Designing a minibinder against ThiS

The target is the sulfur carrier protein ThiS from Thiomicrorhabdus.

Target sequence: MTIQILINEQEFELAEQSSLADAAQAFGATMPFALLLNNKFIPASEHQTTAIDNHDRIEIISAIQGG

Starting binder sequence: PGPWDLTDDEYREFKSVLLEILEPAKKLGPLMAVFRNVMKMIQKVEDAPISAVTKQKVRNVRSDIQKAYPKDARELAAAEAAAHQ

Predicted starting complex, target first:
């Protein structure tokens, strides 16, 4: 089963039990970046251990959004 | 502090990562777009259901970053004022 989330207002489909780290990777974020989960800042040390749920809203800003 | 509040360490990391995002953009030229997005993210954090103490910590992050990039802060303010005319 999958979950549906928003990253920077775009829809993404990820596996159940995906982490914020998985979401950042799916988005293509490159370090350094800042991440909000439902408008809360989540430090980088917590990305791999923070589970995401269906309909979560993630915002990511990085210096360089490469191709 | 509620479940939406961040610790002092978390706010320090928030400021630190935002400054790390801004440094390369300064050298590469698209700094204003990145700066605007940084300010927008700070505003989203401040607008969350967080305590007054936490709101002040977020305002301090904004102020510290504006002091580090004073020309960009002035240019963004001027651009926003022009958009409302």
């Amino acid at each position: 089963m999958t979950i549906q989330i928003l990253i920077n207002e775009q829809e993404f489909e990820l596996a159940e039990q995906s982490s914020l780290a998985d979401a950042a990777q799916a988005f293509g974020a490159t370090m350094p970046f800042a991440l909000l989960l439902n408008n809360k800042f989540i430090p980088a040390s917590e990305h791999q251990t923070t589970a995401i749920d269906n309909h979560d809203r993630i915002e990511i800003i990085s210096a360089i959004q490469g191709g | 502090p509620g479940p939406w509040d961040l610790t002092d360490d978390e706010y320090r990391e928030f400021k630190s990562v935002l400054l790390e995002i801004l440094e390369p953009a300064k050298k590469l030229g698209p700094l204003m777009a990145v700066f605007r997005n940084v300010m927008k993210m700070i505003q989203k954090v401040e607008d969350a259901p967080i305590s007054a103490v936490t709101k002040q910590k977020v305002r301090n992050v904004r102020s510290d970053i504006q002091k580090a990039y004073p020309k960009d802060a002035r240019e963004l303010a001027a651009a926003e004022a022009a958009a409302h005319q």

All structures and binding effects described here are predicted by computation, not measured.

Mutant 1. Val17Ile alters a binder residue lying against the target's Phe33, Ala34 and Phe41, and Val45His alters one against its Leu36. The pair is predicted to leave binding essentially unchanged, and neither edit is kept. Ile17 additionally reaches the target's Pro32, while His45 adds Lys40 and a hydrogen bond to the Asn39 backbone. Extra contacts need not bring a net gain.

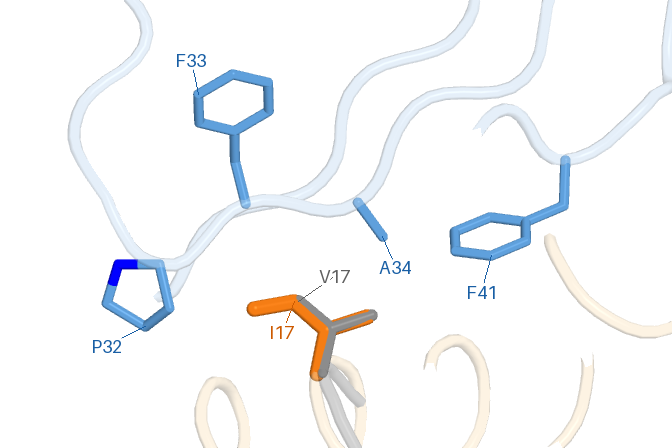
Val17Ile beside the target's Pro32, Phe33, Ala34 and Phe41, with the old side chain gray, the new one orange and target residues blue. In every panel, a dashed line is a polar contact in that particular model; the description keeps to bonds found in a majority of the models.

Mutant 2. Val38Trp replaces a valine in the binder's second helix that only grazes the target's Ile61. The mutant is predicted to hold on far more loosely than the parent sequence, the best design so far, and is dropped. No reliable bound arrangement emerges. Perhaps the large indole ring cannot fit in the space valine occupies.

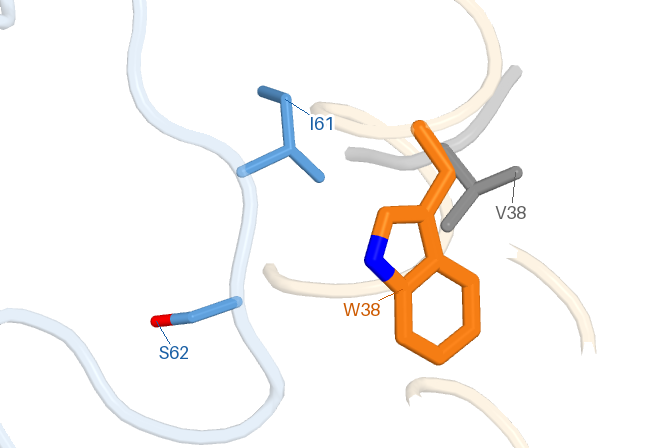
Val38Trp with the target's Ile61 and Ser62.

Mutant 3. Trp4Gly removes a loop side chain that brushes the target's Asn38 and Lys40, while Ala77Glu changes a fourth-helix position with no stable target contact. Applied to the parent sequence, the pair is computed to be binding-neutral and is not adopted. Gly4 still skims Lys40 and Glu77 finds no partner, so both positions seem peripheral.

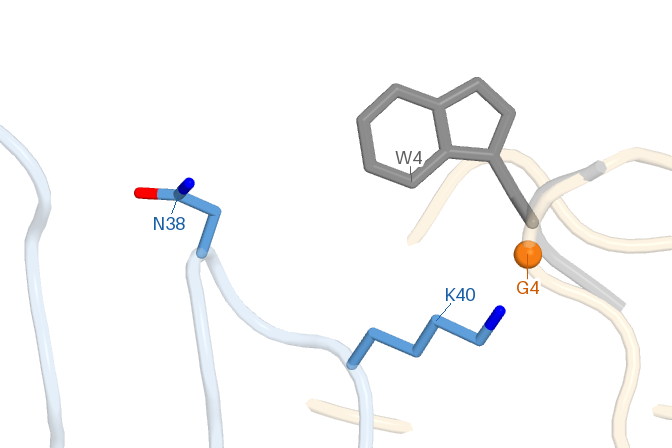
Trp4Gly with the target's Asn38 and Lys40.

Mutant 4. Leu6Val shortens a loop residue resting on the target's Phe41. Ile21Met changes a first-helix residue nestled among the target's Pro32, Phe33, Ala34, Ile61, Ser62 and Ala63. Predicted affinity decreases, so the parent sequence stays. Val6 no longer reaches Phe41, Met21 loses Ala34 and Ala63, and the binder's Pro3 and Pro24 lose contacts too, although its Val34 gains Ala63. Either shorter reach at 6 or a poorer fit of flexible methionine at 21 could be responsible.

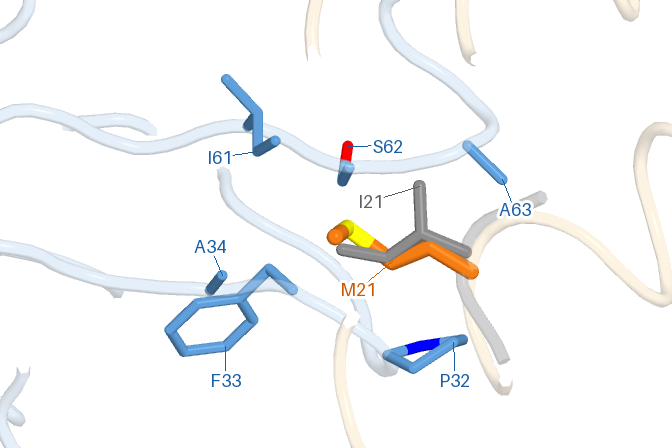
Ile21Met with the target's Pro32, Phe33, Ala34, Ile61, Ser62 and Ala63.

Mutant 5. Trp4Gly now comes alone, again removing the ring that lightly touches the target's Asn38 and Lys40. It leaves modelled binding about the same and is set aside. Gly4 stays near Lys40, and the binder's Pro24 slips off the target's Ala63. The tryptophan apparently contributes little in this parent sequence.

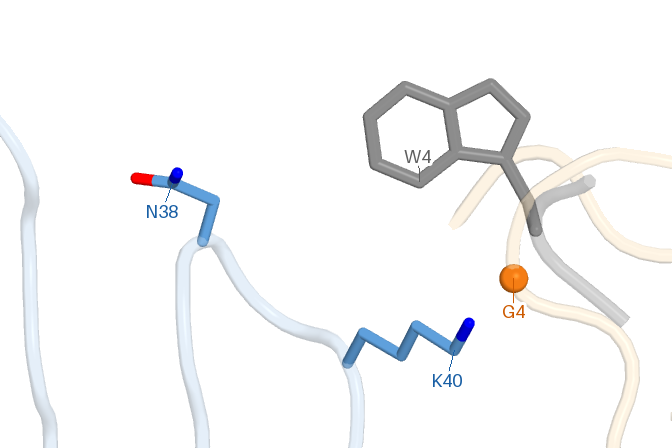
Trp4Gly with the target's Asn38 and Lys40.

Mutant 6. Phe14Val changes a first-helix ring lying on the target's Phe41, and Asn37His changes a second-helix residue against its Ile61. After these edits, the binder is expected to hold on more loosely than the parent sequence, and both are discarded. Each new residue keeps its partner, but the binder's Glu13 and Val17 leave Phe41 while its Leu18 and Val45 move in, and its Val38 meets Ile61. Valine may cover the target's aromatic ring too poorly, though the pairing leaves the cause open.

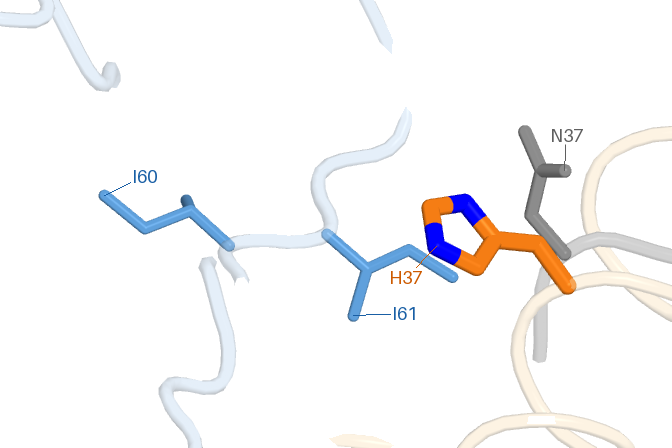
Asn37His with the target's Ile60 and Ile61.

Mutant 7. Glu20Arg reverses a charge beside the target's Pro32, and Asn37His again replaces the asparagine on its Ile61. The combination is predicted to be binding-neutral and is not kept. Arg20 stays on Pro32, while His37 touches the target's Glu59 and Ile61 and hydrogen-bonds to Glu59 and Gln65. Since histidine is tolerated here, Phe14Val becomes the likelier cause of the loss in mutant 6.

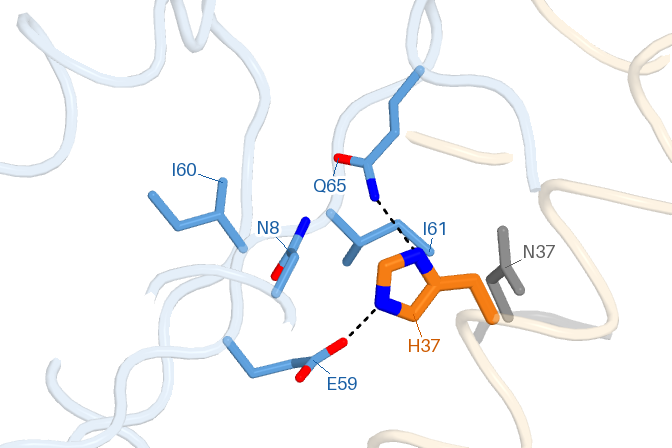
Asn37His with the target's Asn8, Glu59, Ile60, Ile61 and Gln65.

Mutant 8. Pro3Glu replaces a loop residue whose backbone hydrogen-bonds to the target's Lys40, and Ala52Pro alters a third-helix residue with no lasting target contact. Affinity will probably stay put, according to the prediction, and the parent sequence stands. Neither new residue engages the target. The lost hydrogen bond seems dispensable, perhaps because water readily replaces it at an exposed edge.

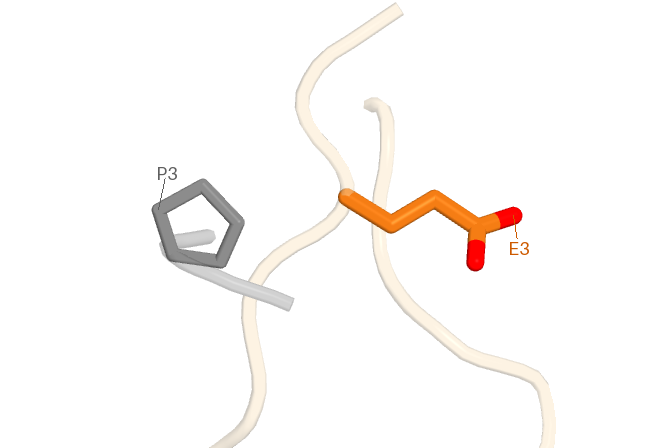
Pro3Glu, with the old binder laid onto the new pose and no target residue near enough to draw.

Mutant 9. Glu13Trp replaces a first-helix residue that lies against the target's Phe41 and Pro43 and hydrogen-bonds to its Ala44 backbone. Val45Leu enlarges a residue on the target's Leu36. Together they weaken predicted binding and are dropped. Leu45 adds the target's Lys40 and Phe41, but Trp13 keeps only Pro43, which the binder's Glu10 now loses. Tryptophan cannot accept a backbone hydrogen bond as glutamate can, a plausible cause, although Leu45 may share the responsibility.

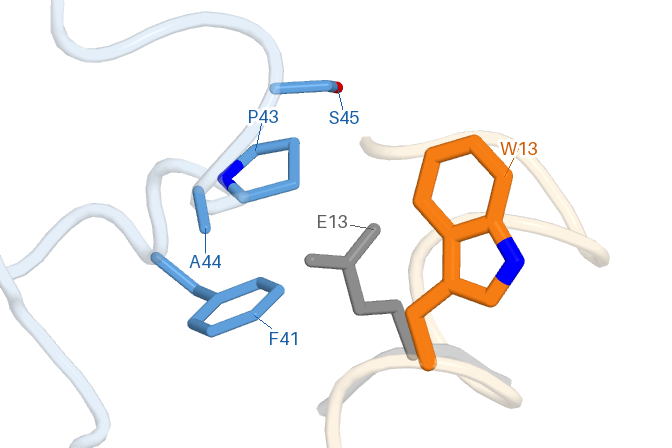
Glu13Trp with the target's Phe41, Pro43, Ala44 and Ser45.

Mutant 10. Glu10Lys changes a first-helix residue that touches the target's Pro43 and sits near the like charge of its Glu46. Phe14Ser replaces the ring on the target's Phe41. In the model, this binder holds on far more loosely than the parent sequence, which is retained. Lys10 forms a salt bridge with Glu46 and Ser14 still meets Phe41, but the binder's Leu6 and Glu13 lose that ring and its Pro3 loses its hydrogen bond. Small, polar serine probably undoes a hydrophobic cluster, at a cost the salt bridge cannot cover.

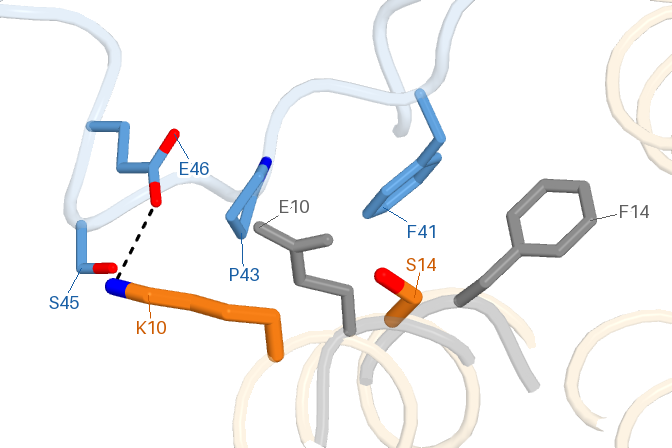
Glu10Lys and Phe14Ser with the target's Phe41, Pro43, Ser45 and Glu46.

Mutant 11. Pro24Lys replaces a first-helix proline resting on the target's Ala63. The edit favors binding in the prediction, and this mutant becomes the parent sequence. Lys24 keeps Ala63 and hydrogen-bonds to the target's Met31 backbone, while the binder's Ala25 also settles onto Ala63. The new bond may help, as may removing a proline, which lacks the backbone hydrogen a regular helix needs.

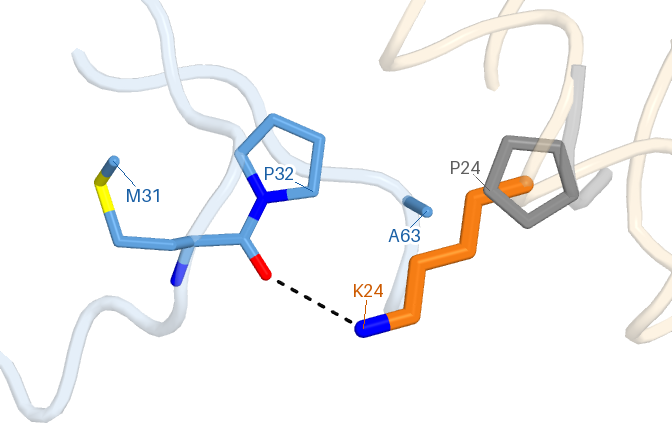
Pro24Lys with the target's Met31, Pro32 and Ala63.

Mutant 12. Glu10Ala removes the acid lying on the target's Pro43 near its Glu46, and Ile50Ser changes a loop residue with no steady hold on the target. Predicted affinity increases, and both edits enter the parent sequence. Ala10 only brushes the target's Phe41 and Pro43, and Ser50 stays clear. Relief of repulsion from Glu46 is a reasonable explanation, but neither edit is tested alone.

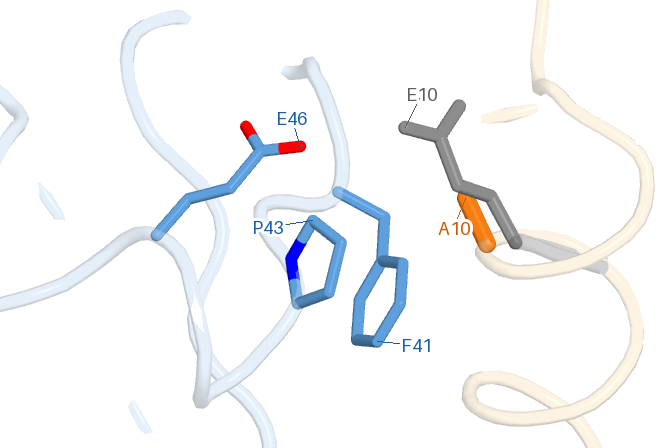
Glu10Ala with the target's Phe41, Pro43 and Glu46.

Mutant 13. Phe14Leu changes the ring on the target's Phe41. Asn37Arg replaces a residue that touches the target's Ile61 and, in this parent sequence, hydrogen-bonds to its Gly67 backbone. The pair leaves computed binding roughly unchanged and is not carried forward. Leu14 keeps Phe41, while Arg37 lies on Ile61 and Gln65 and bonds to the target's Ile60 backbone. Compared with valine and serine, leucine suggests that position 14 needs hydrophobic bulk more than aromaticity.

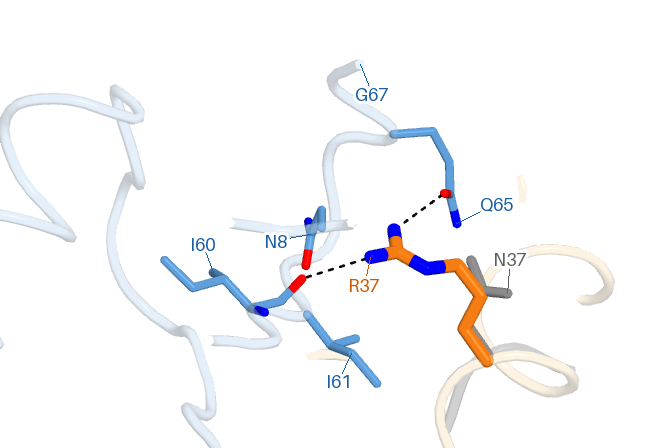
Asn37Arg with the target's Asn8, Ile60, Ile61, Gln65 and Gly67.

Mutant 14. Glu20Leu puts a hydrophobic side chain in place of the acid against the target's Pro32. The binder is predicted to hold on about as tightly as the parent sequence, so Glu20 remains. Leu20 makes the same contact. Glutamate, arginine and leucine all serve, probably because each offers an aliphatic stretch to the proline ring.

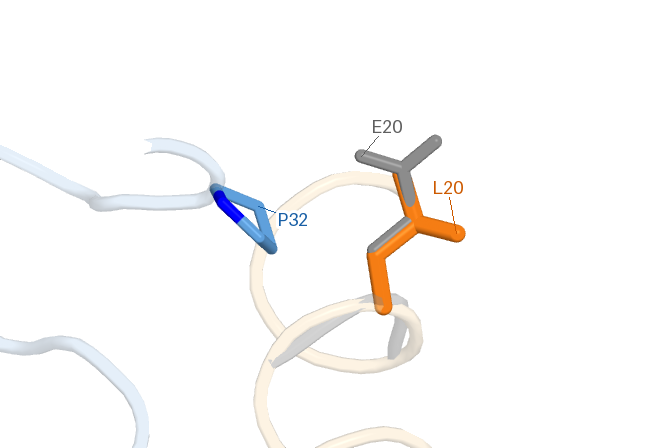
Glu20Leu with the target's Pro32.

Mutant 15. Leu28Tyr alters a first-helix residue that now rests on the target's Ala63. The edit is modelled as binding-neutral and is not adopted. Tyr28 makes no consistent contact, which suggests that this outer part of the interface contributes little.

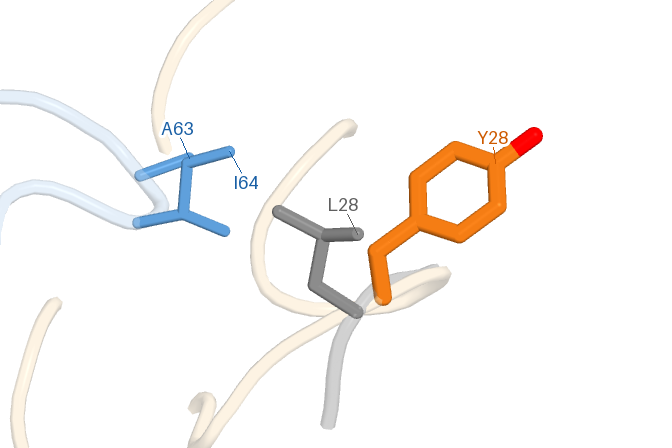
Leu28Tyr with the target's Ala63 and Ile64.

Mutant 16. Pro30Ile changes a second-helix residue that just reaches the target's Ala63. Affinity is expected to stay put, and the parent sequence is kept. Ile30 is equally marginal, while the binder's Ala25 and Val34 leave Ala63 and its Lys24 loses the bond to the target's Met31. That bond may therefore not be the main benefit of Pro24Lys.

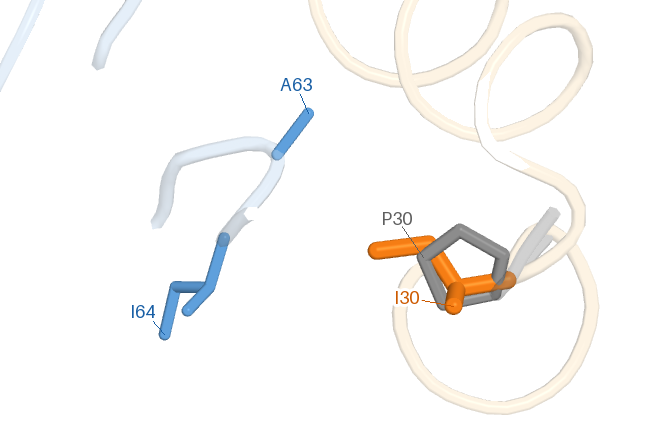
Pro30Ile with the target's Ala63 and Ile64.

Mutant 17. Ala25Phe enlarges a small first-helix residue sitting against the target's Ala63. It weakens predicted binding and is dropped. Phe25 still touches Ala63, but the binder's Ile21 loses the target's Ala34 and Ser62, and Lys24 loses its hydrogen bond. The ring probably acts as a wedge, lifting the helix from its seat.

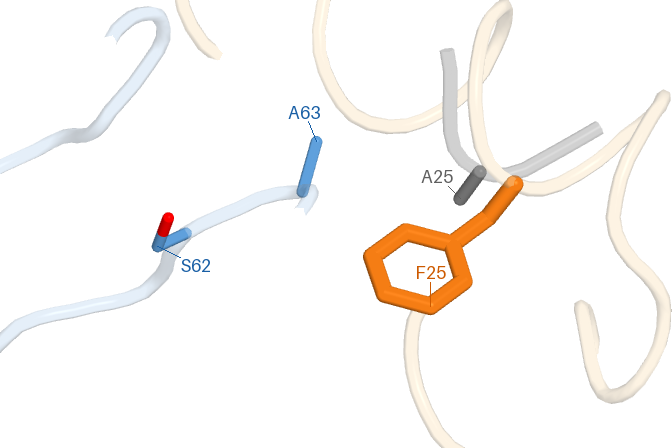
Ala25Phe with the target's Ser62 and Ala63.

Mutant 18. Leu18Ala trims a first-helix residue that skims the target's Ala34, and Ala33Arg lengthens a second-helix residue with no stable target contact. The modelled binder holds on about as tightly as the parent sequence, and neither edit is kept. Neither new residue engages the target, and the binder's Asn37 leaves the target's Ile61 without evident cost.

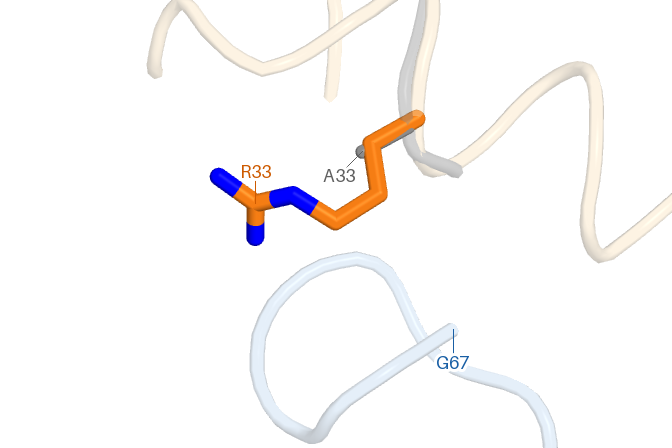
Ala33Arg with the target's Gly67.

Mutant 19. Gly2Pro changes a loop residue that makes no steady target contact, and Pro30Lys replaces the proline grazing the target's Ala63. Applied to the parent sequence, the pair is predicted to favor binding, and both are kept. Pro2 stays clear and Lys30 only grazes Ala63. The binder's Trp4 trades the target's Asn38 for Phe41 and its Val38 gains Ile61, while the hydrogen bonds from Pro3 and Lys24 disappear. The edited residues' own contacts do not explain the gain, and neither can be credited separately.

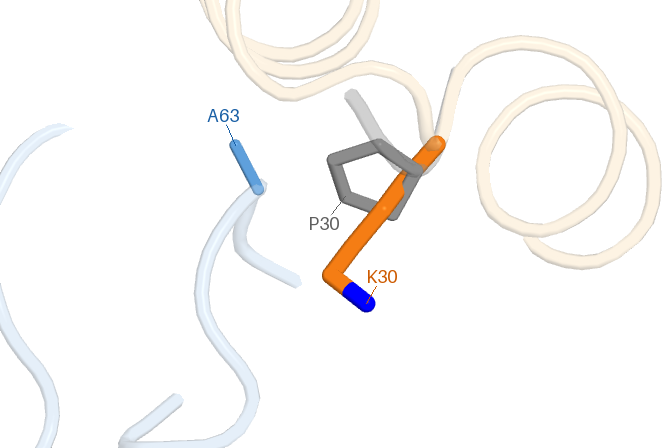
Pro30Lys with the target's Ala63.

The best design overall is mutant 19, which carries Gly2Pro, Glu10Ala, Pro24Lys, Pro30Lys and Ile50Ser. It is predicted to bind far better than the starting design, with a confidently modelled interface.

Final binder sequence: PPPWDLTDDAYREFKSVLLEILEKAKKLGKLMAVFRNVMKMIQKVEDAPSSAVTKQKVRNVRSDIQKAYPKDARELAAAEAAAHQ

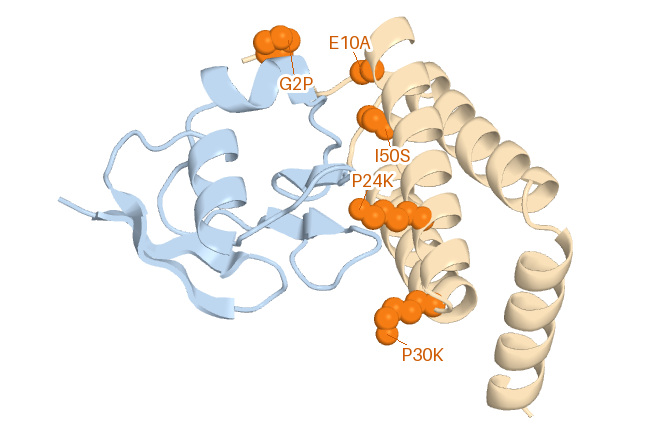
The whole final complex, with the target pale blue, the binder pale orange and side chains that differ from the start as orange spheres.

The predictions favor a binder that closely covers the target's hydrophobic surface. Around the target's Phe41, that means a large nonpolar residue at binder position 14, phenylalanine or leucine, supported by Leu6 and Val17. The binder's Ile21 sits among the target's Pro32, Phe33, Ile61 and Ser62. The binder's Met41 spans the target's strand residues Ala34, Leu36, Glu59 and Ile61, and its Lys44 pairs with Glu59, though neither position is varied here.

At the edges, the predictions favor keeping binder Glu13 for its bond to the target's Ala44 backbone, and lysine over proline at 24. They tentatively favor alanine over an acid at 10, near the target's Glu46. Binder positions 20, 28 and 37 tolerate varied chemistry. The changes to avoid are bulky rings at 25 and 38 and, judging from paired edits, small side chains at 14. Added hydrogen bonds or salt bridges are no substitute, in these models, for a well-seated hydrophobic core.